# Shaping a minibinder against a Martelella ApaG domain

The target is an ApaG domain from Martelella, and the starting design is an 87-residue minibinder.

Target sequence: MLFCARTRDIEVKVEPLFQTDLSRPQDNCYVWSCSVEVINHGDRRICIVARHWHAADEFGLVRDFGDSATVIGQPVLDPGQHFQYRSAGPLKTPSGVMFGHCLMQMEDGELLEIALPGCSLDSPYAGHRMN

Starting design: SYLYEVMVPDANGWYDIYIFETAEEAIEFIKNAVEQLEDDEITAELKEEVEELLASIKENPGEEGEYVLRIEKEDGSITQFNIVTER

Backbone model:
Amino acid sequence: MLFCARTRDIEVKVEPLFQTDLSRPQDNCYVWSCSVEVINHGDRRICIVARHWHAADEFGLVRDFGDSATVIGQPVLDPGQHFQYRSAGPLKTPSGVMFGHCLMQMEDGELLEIALPGCSLDSPYAGHRMN
Amino acid sequence: SYLYEVMVPDANGWYDIYIFETAEEAIEFIKNAVEQLEDDEITAELKEEVEELLASIKENPGEEGEYVLRIEKEDGSITQFNIVTER
């Protein structure tokens, strides 16, 4: 399922895909691969400076990804350009949610906070956690 | 054709995957990442490892391989790069 958010002229798309082959339900290991696309619809160059992602499992345990870390590589997007990457890893439950934001710097030095879409992480094992 | 996958794991067992079509793009990504480290995170050993990694990528374009660069921060956390080249 594709999730989208837009903050001003910056669009973020996230598509989570459950990874059956990498998952091991008997070990409480459920893996998703999330394709992320950031699109600059605006008239100014932007740079992705930081990312603050959070994941919550079915027990409400929140884990933080990259909250205090600078985004490595700091991709630069000219007007009309886009940037894609994947983020992949496990939860201990067969479903969860992801949410957060990115920090971007405009060419003139202005900092702008861009919302990431709230994403449902679903799997075939959700709702049937017997044994 | 050859792709350069730069994988960046974190402490939670998650990782990011960046894909480049050229060695030059992957090298530029790694250089930018190292430049953003605090001065006290940049040791002589790290500098040497980075130079060896970049030279290996330049000297062996299009060869399949895996390269690992680890960065340990003052709080004990580890940032790591795994670069995978594939055909």

The binder lays its second strand alongside a target strand, with backbone hydrogen bonds from Y15 to target A88 and from I17 to target R86. Binder W14 nestles among target F65, S87 to P90 and M98, while D16 forms a salt bridge with target R51. Binder Y18 meets target F83 and Y85, and the first helix rests on target I72.

All structures and binding outcomes here are computed rather than measured. Each candidate is compared with the parent, the best design up to that point, and changes are always to the binder.

## G to P at position 13, F to Y at position 29

Loop residue G13 grazes target A88 to P90, and F29, in the first helix, leans on target I72. It would seem that these changes leave predicted affinity lower.

No reliable binding arrangement emerges, and the parent stays. Proline may restrict the turn into the pairing strand, or the added hydroxyl may suit I72 poorly.

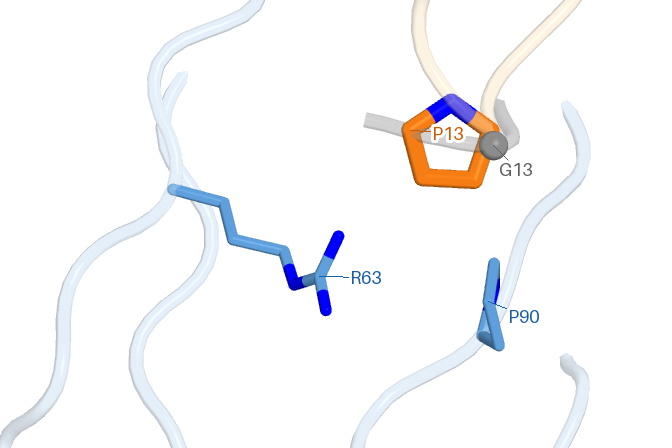
G to P at position 13 near target R63 and P90, with the old side chain gray, the new one orange and target residues blue. These views use one predicted model apiece and draw its polar contacts as dashes; the text counts only contacts that most of the models share.

## D to R at position 16, Q to E at position 36

D16 pairs with target R51 and hydrogen-bonds to target S87, while helix residue Q36 skims target T70 to Q74. The predicted direction for binding is sharply downward.

The candidate cannot be placed with confidence and is dropped. A positive charge facing R51 probably turns attraction into repulsion, though E36 may contribute.

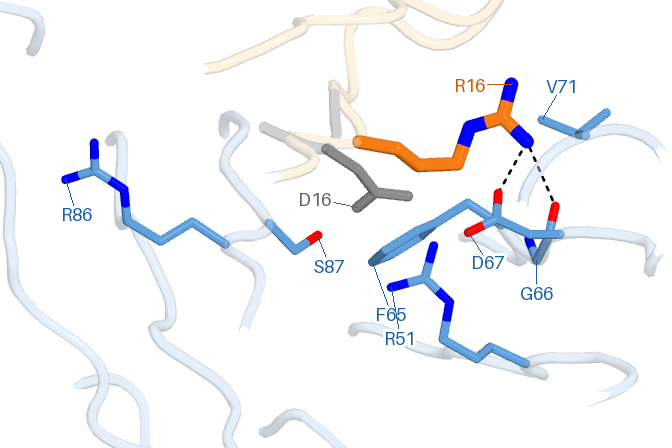
D to R at position 16, with target R51, R86 and S87.

## D to M at position 10, Q to T at position 36

D10, on the first strand, only brushes target F65, and Q36 lies lightly along target T70 to Q74. This variant is predicted to bind better and becomes the parent.

M10 settles against target G66, while T36 makes no lasting contact. Binder A11, N12 and W14 gain contacts with target F65, R63 and C34, respectively. Replacing a charge with a flexible nonpolar chain plausibly suits the surface around F65.

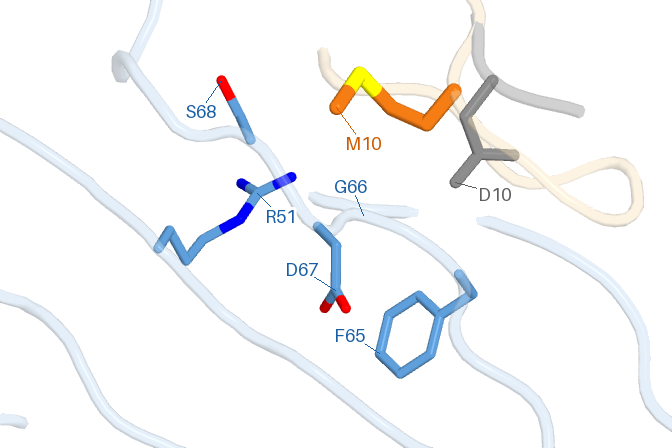
D to M at position 10, beside target F65, G66 and D67.

## W to F at position 14, Y to F at position 15

W14 fills a broad hollow and hydrogen-bonds to the backbone of target P90. Y15 pairs with and rests on target A88. Modelled affinity appears lower with these changes, so the parent stands.

F15 keeps the tyrosine's contacts. F14 reaches target R63 but loses target C34, S87, M98 and the hydrogen bond. Its smaller ring, which has no NH to donate, is the likelier cause.

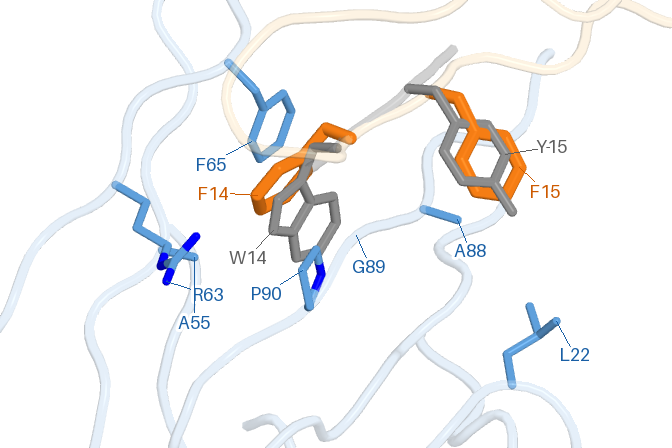
W to F at position 14 and Y to F at position 15, with target F65, A88 and P90.

## A to E at position 11, N to F at position 12, I to T at position 17

A11 touches target F65, loop residue N12 hydrogen-bonds to target R63 and D64, and I17 pairs with and leans on target R86. In sum, predicted binding moves neither way, and the parent is kept.

F12 trades hydrogen bonds for packing against target R63 and F65, E11 makes only glancing contact, and T17 preserves the hold on R86. Gains and losses may cancel.

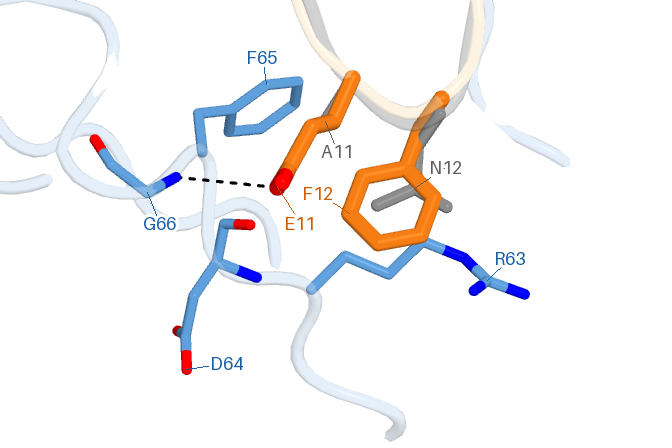
N to F at position 12 and A to E at position 11, along target R63 to G66.

## Y to K at position 15, F to L at position 29

Y15 lies against target A88, and F29 against target I72. The variant is expected to bind no differently and is not adopted.

K15 loses the side-chain contact but keeps the backbone bond, and L29 still covers I72. Neither position seems to need an aromatic ring strictly.

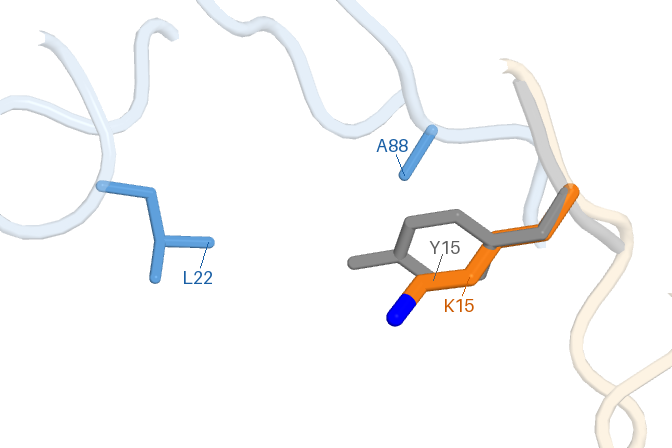
Y to K at position 15, with target L22 and A88.

## P to F at position 9, N to F at position 12, P to E at position 61

Neither P9, on the first strand, nor P61, in a loop, holds the target. N12 hydrogen-bonds to target R63 and D64. It would seem that this trio raises predicted affinity, and all three changes carry forward.

F12 lies against target R63 and F65, and binder N32 gains contact with target G73. F9 and E61 make no steady contact. Since F12 also appeared in a neutral candidate, it cannot simply take the credit; replacing the prolines may help the binder's own shape.

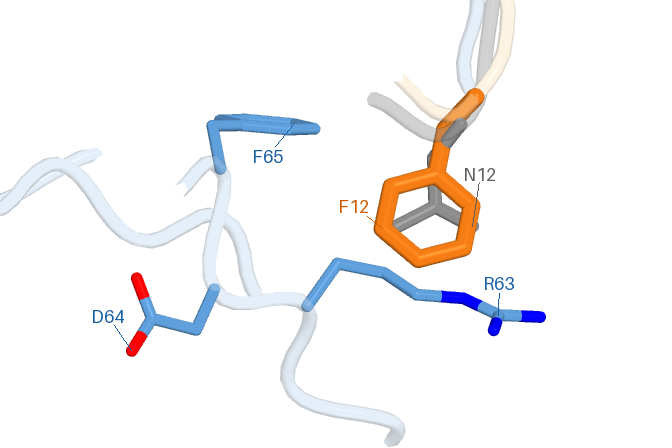
N to F at position 12, beside target R63, D64 and F65.

## A to E at position 11, I to T at position 17, A to S at position 33

In this parent, A11 grazes target F65, I17 pairs with and rests on target R86, and helix residue A33 just reaches target I72 and G73. The computed direction for binding is upward, making this the new parent.

S33 hydrogen-bonds to the backbone of target T70. E11 has no stable contact, and T17 keeps only its backbone bond. Both featured in an earlier neutral candidate, which points toward the serine hydroxyl without isolating it.

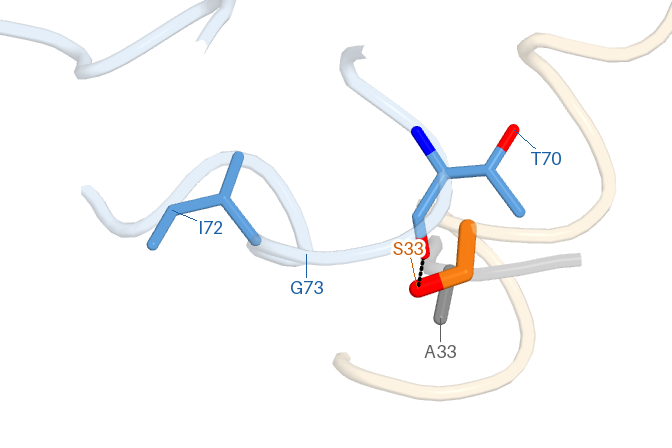
A to S at position 33, near target T70, I72 and G73.

## Y to F at position 15, D to Q at position 16

Y15 sits on target A88, while D16 engages target R51, Y85 and S87. This variant is predicted to bind worse and is set aside.

F15 retains the contacts with A88. Q16 still touches Y85 and S87 but loses the salt bridge and hydrogen bond. Binder Y18 picks up a bond to target R51, apparently a poor substitute for a negative charge.

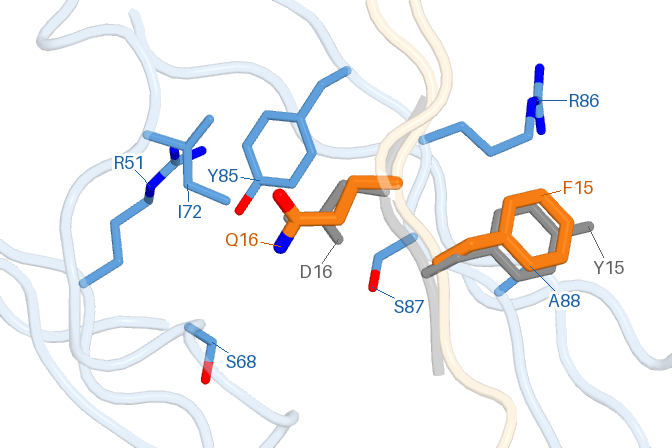
D to Q at position 16 and Y to F at position 15, with target R51, Y85, S87 and A88.

## V to I at position 6, E to A at position 28, L to D at position 46

These residues sit in the first strand, first helix and second helix, and none holds the target. The changes seem to leave modelled affinity where it was, and the parent stays.

The replacements make no steady contact either, which likely explains the indifference, although binder M10 now touches target A69.

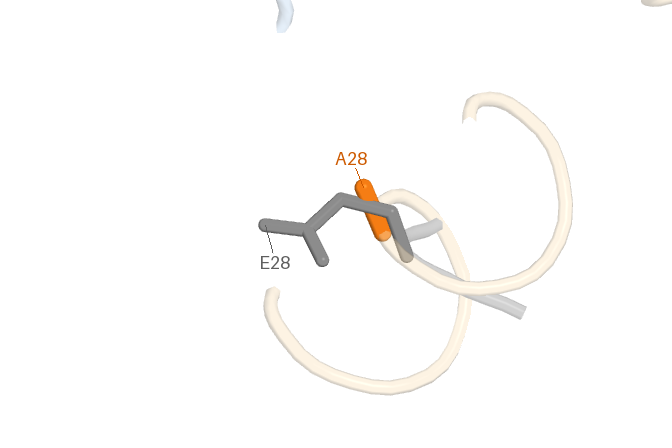
E to A at position 28, with no target residue close enough to draw.

## W to M at position 14, T to D at position 17

W14 spans target F65, S87 to P90 and M98, and T17 pairs with target R86. The predicted trend in binding is downward, so neither change is kept.

D17 maintains the backbone bond, but M14 retains only F65. As with phenylalanine, a smaller side chain probably leaves the hollow underfilled.

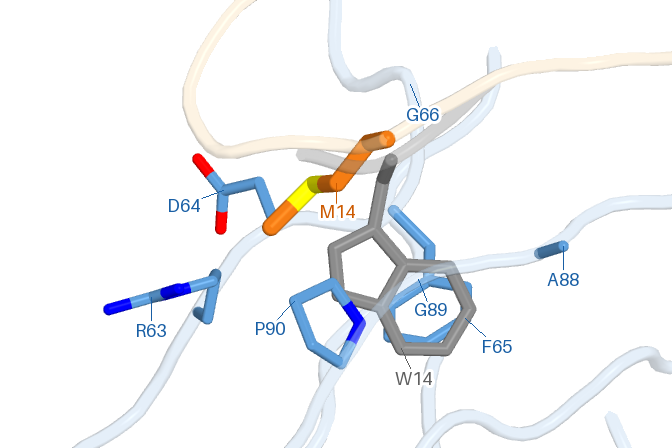
W to M at position 14, with target F65, A88, G89 and P90.

## Y to D at position 15, N to Y at position 32, F to Y at position 81

Y15 rests on target A88, helix residue N32 hydrogen-bonds to the backbone of target G73, and F81, on the fourth strand, brushes target T70. The variant is expected to bind far worse and is discarded.

D15 keeps only its backbone bond, Y32 lies on target G73 and Q74 without the hydrogen bond, and Y81 has no lasting contact. Lysine was tolerated at 15 without touching A88 through its side chain, so aspartate's charge or poor fit in strands may matter more than lost packing.

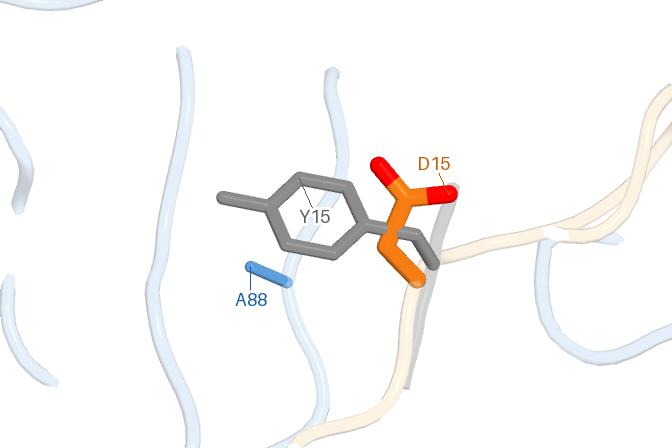
Y to D at position 15, beside target A88.

## M to V at position 10, D to P at position 16, L to F at position 37

M10 touches target V71, D16 holds target R51 and S87, and helix residue L37 grazes target T70. Predicted affinity looks much lower, and the parent remains.

No dependable complex emerges. Proline is the leading suspect, since it removes the charge facing R51 and is likely to distort the pairing strand.

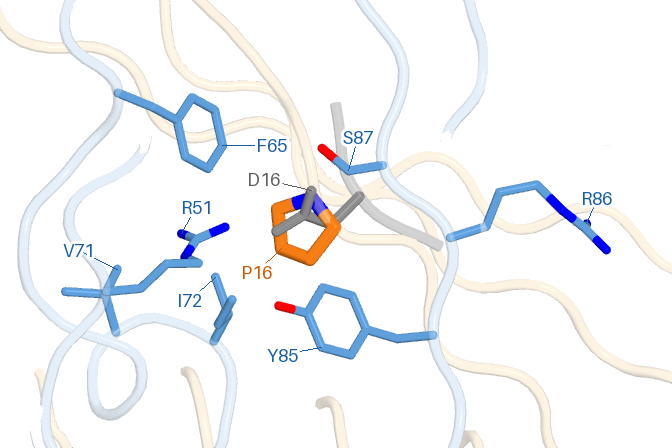
D to P at position 16, with target R51, Y85, R86 and S87.

## V to I at position 8, F to Q at position 81

V8, on the first strand, sits against target V71, and F81 only skims target T70. Computed binding heads steeply downward, and the candidate is dropped.

I8 scarcely reaches V71, Q81 makes no steady contact, and binder T36 loses a hydrogen bond to target T70. These modest shifts hardly explain the size of the fall. The ring at 81 may support the binder's own fold.

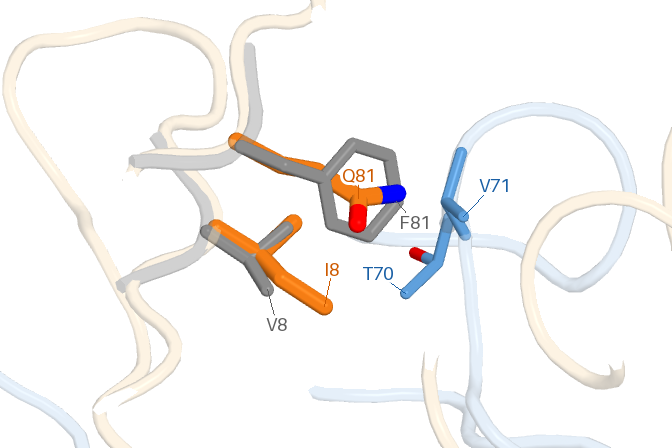
V to I at position 8 and F to Q at position 81, near target T70 and V71.

## E to K at position 11, F to Y at position 81

E11 has no stable target contact, and F81 lies at the edge of target T70. This variant is predicted to bind no differently, so the parent stands.

K11 brushes target D64 and F65, and Y81 hydrogen-bonds to the backbone of T70. Position 11 seems to accept either charge, and tyrosine at 81 is unlikely to explain the earlier large drop by itself.

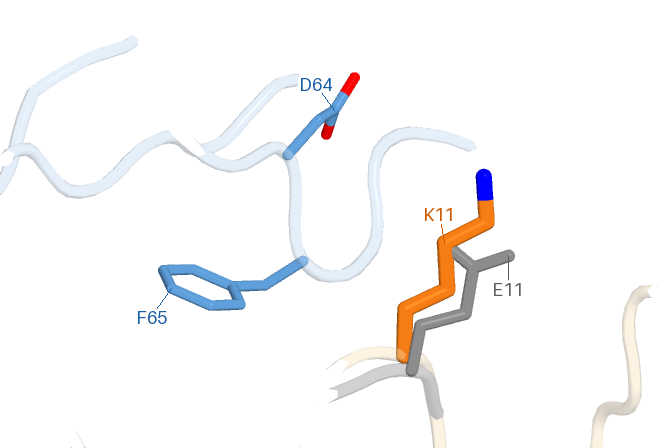
E to K at position 11, beside target D64 and F65.

## E to K at position 5, T to I at position 85

In the parent, neither E5, on the first strand, nor T85, on the fourth, holds the target. It would seem that these changes leave predicted affinity higher, and both carry forward.

The new residues make no steady contact either. Binder M10 now lies against target F65, S68 and A69, while T36 loses contacts with target T70 and Q74. Any benefit is probably indirect, perhaps because isoleucine steadies the binder's sheet.

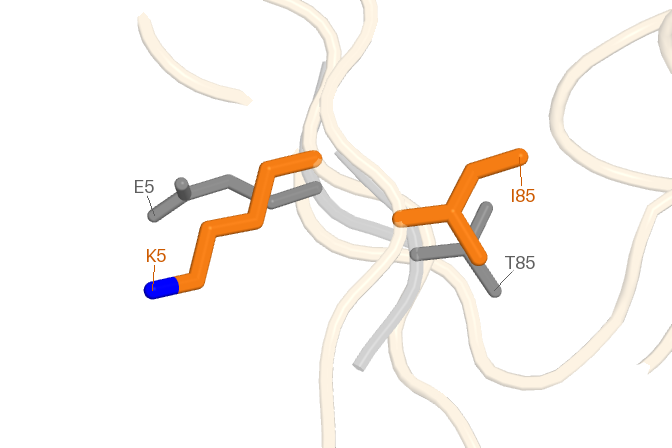
E to K at position 5 and T to I at position 85, with no target residue close enough to draw.

## F to Y at position 12, D to A at position 16, F to Y at position 81

F12 covers target R63 and F65, D16 bridges to target R51 and bonds to target S87, and F81 grazes target V71. The predicted direction for binding is strongly downward, and the parent is kept.

Y12 preserves its contacts and Y81 bonds to target T70. A16 loses both polar interactions, the most likely cause, and binder M10 slips from target F65, S68 and A69.

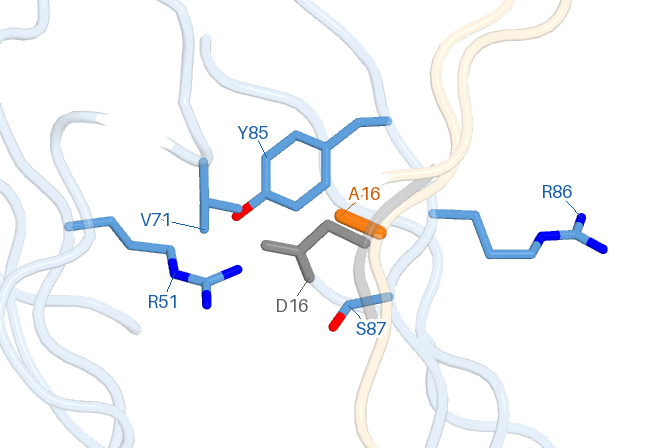
D to A at position 16, with target R51, Y85 and S87.

## Y to D at position 15, E to Y at position 35, L to V at position 37

Y15 rests on target A88. In the first helix, E35 brushes target Q74, and L37 lies against target D67 and V71. The variant is expected to bind far worse and is not adopted.

D15 again keeps only the backbone bond, and neither Y35 nor V37 holds the target. Aspartate at 15 is suspect once more, though the shorter chain at 37 may share the blame.

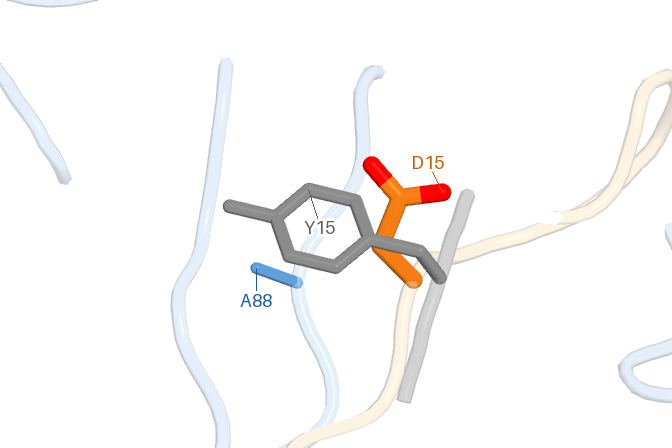
Y to D at position 15, next to target A88.

## The final design

The best design is the candidate that added K5 and I85, and it also inherits F9, M10, E11, F12, T17, S33, T36 and E61. It is predicted to bind far better than the start, with a confidently modelled interface.

Final sequence: SYLYKVMVFMEFGWYDTYIFETAEEAIEFIKNSVETLEDDEITAELKEEVEELLASIKENEGEEGEYVLRIEKEDGSITQFNIVIER

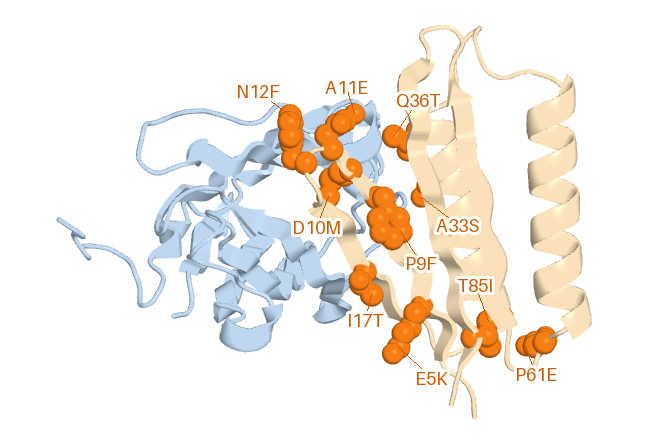
The whole final complex, with the target pale blue, the binder pale orange and side chains that differ from the start as orange spheres.

## What this target wants

The predictions favor a binder strand that pairs with target R86 and A88 through positions 17 and 15. On that strand, they favor tryptophan at 14, filling the hollow by target F65, P90 and M98, and aspartate at 16, facing target R51. Every candidate replacing either is predicted to bind worse, though always with other changes alongside.

Around this core, the favored design sets nonpolar M10 and F12 against target F65, and Y18 against target F83 and Y85. Its first helix follows target D67 to Q74, with hydrophobic side chains at 29 and 37 and compact polar ones at 32, 33 and 36. Binder V8 meets target V71, and K73 forms a salt bridge with target D67.

The predictions argue against smaller residues at 14, losing the negative charge at 16, and aspartate at 15. More tentatively, they disfavor proline at 13 and giving up the ring at 81. Position 11 looks more forgiving, as does 17 while its backbone bond holds.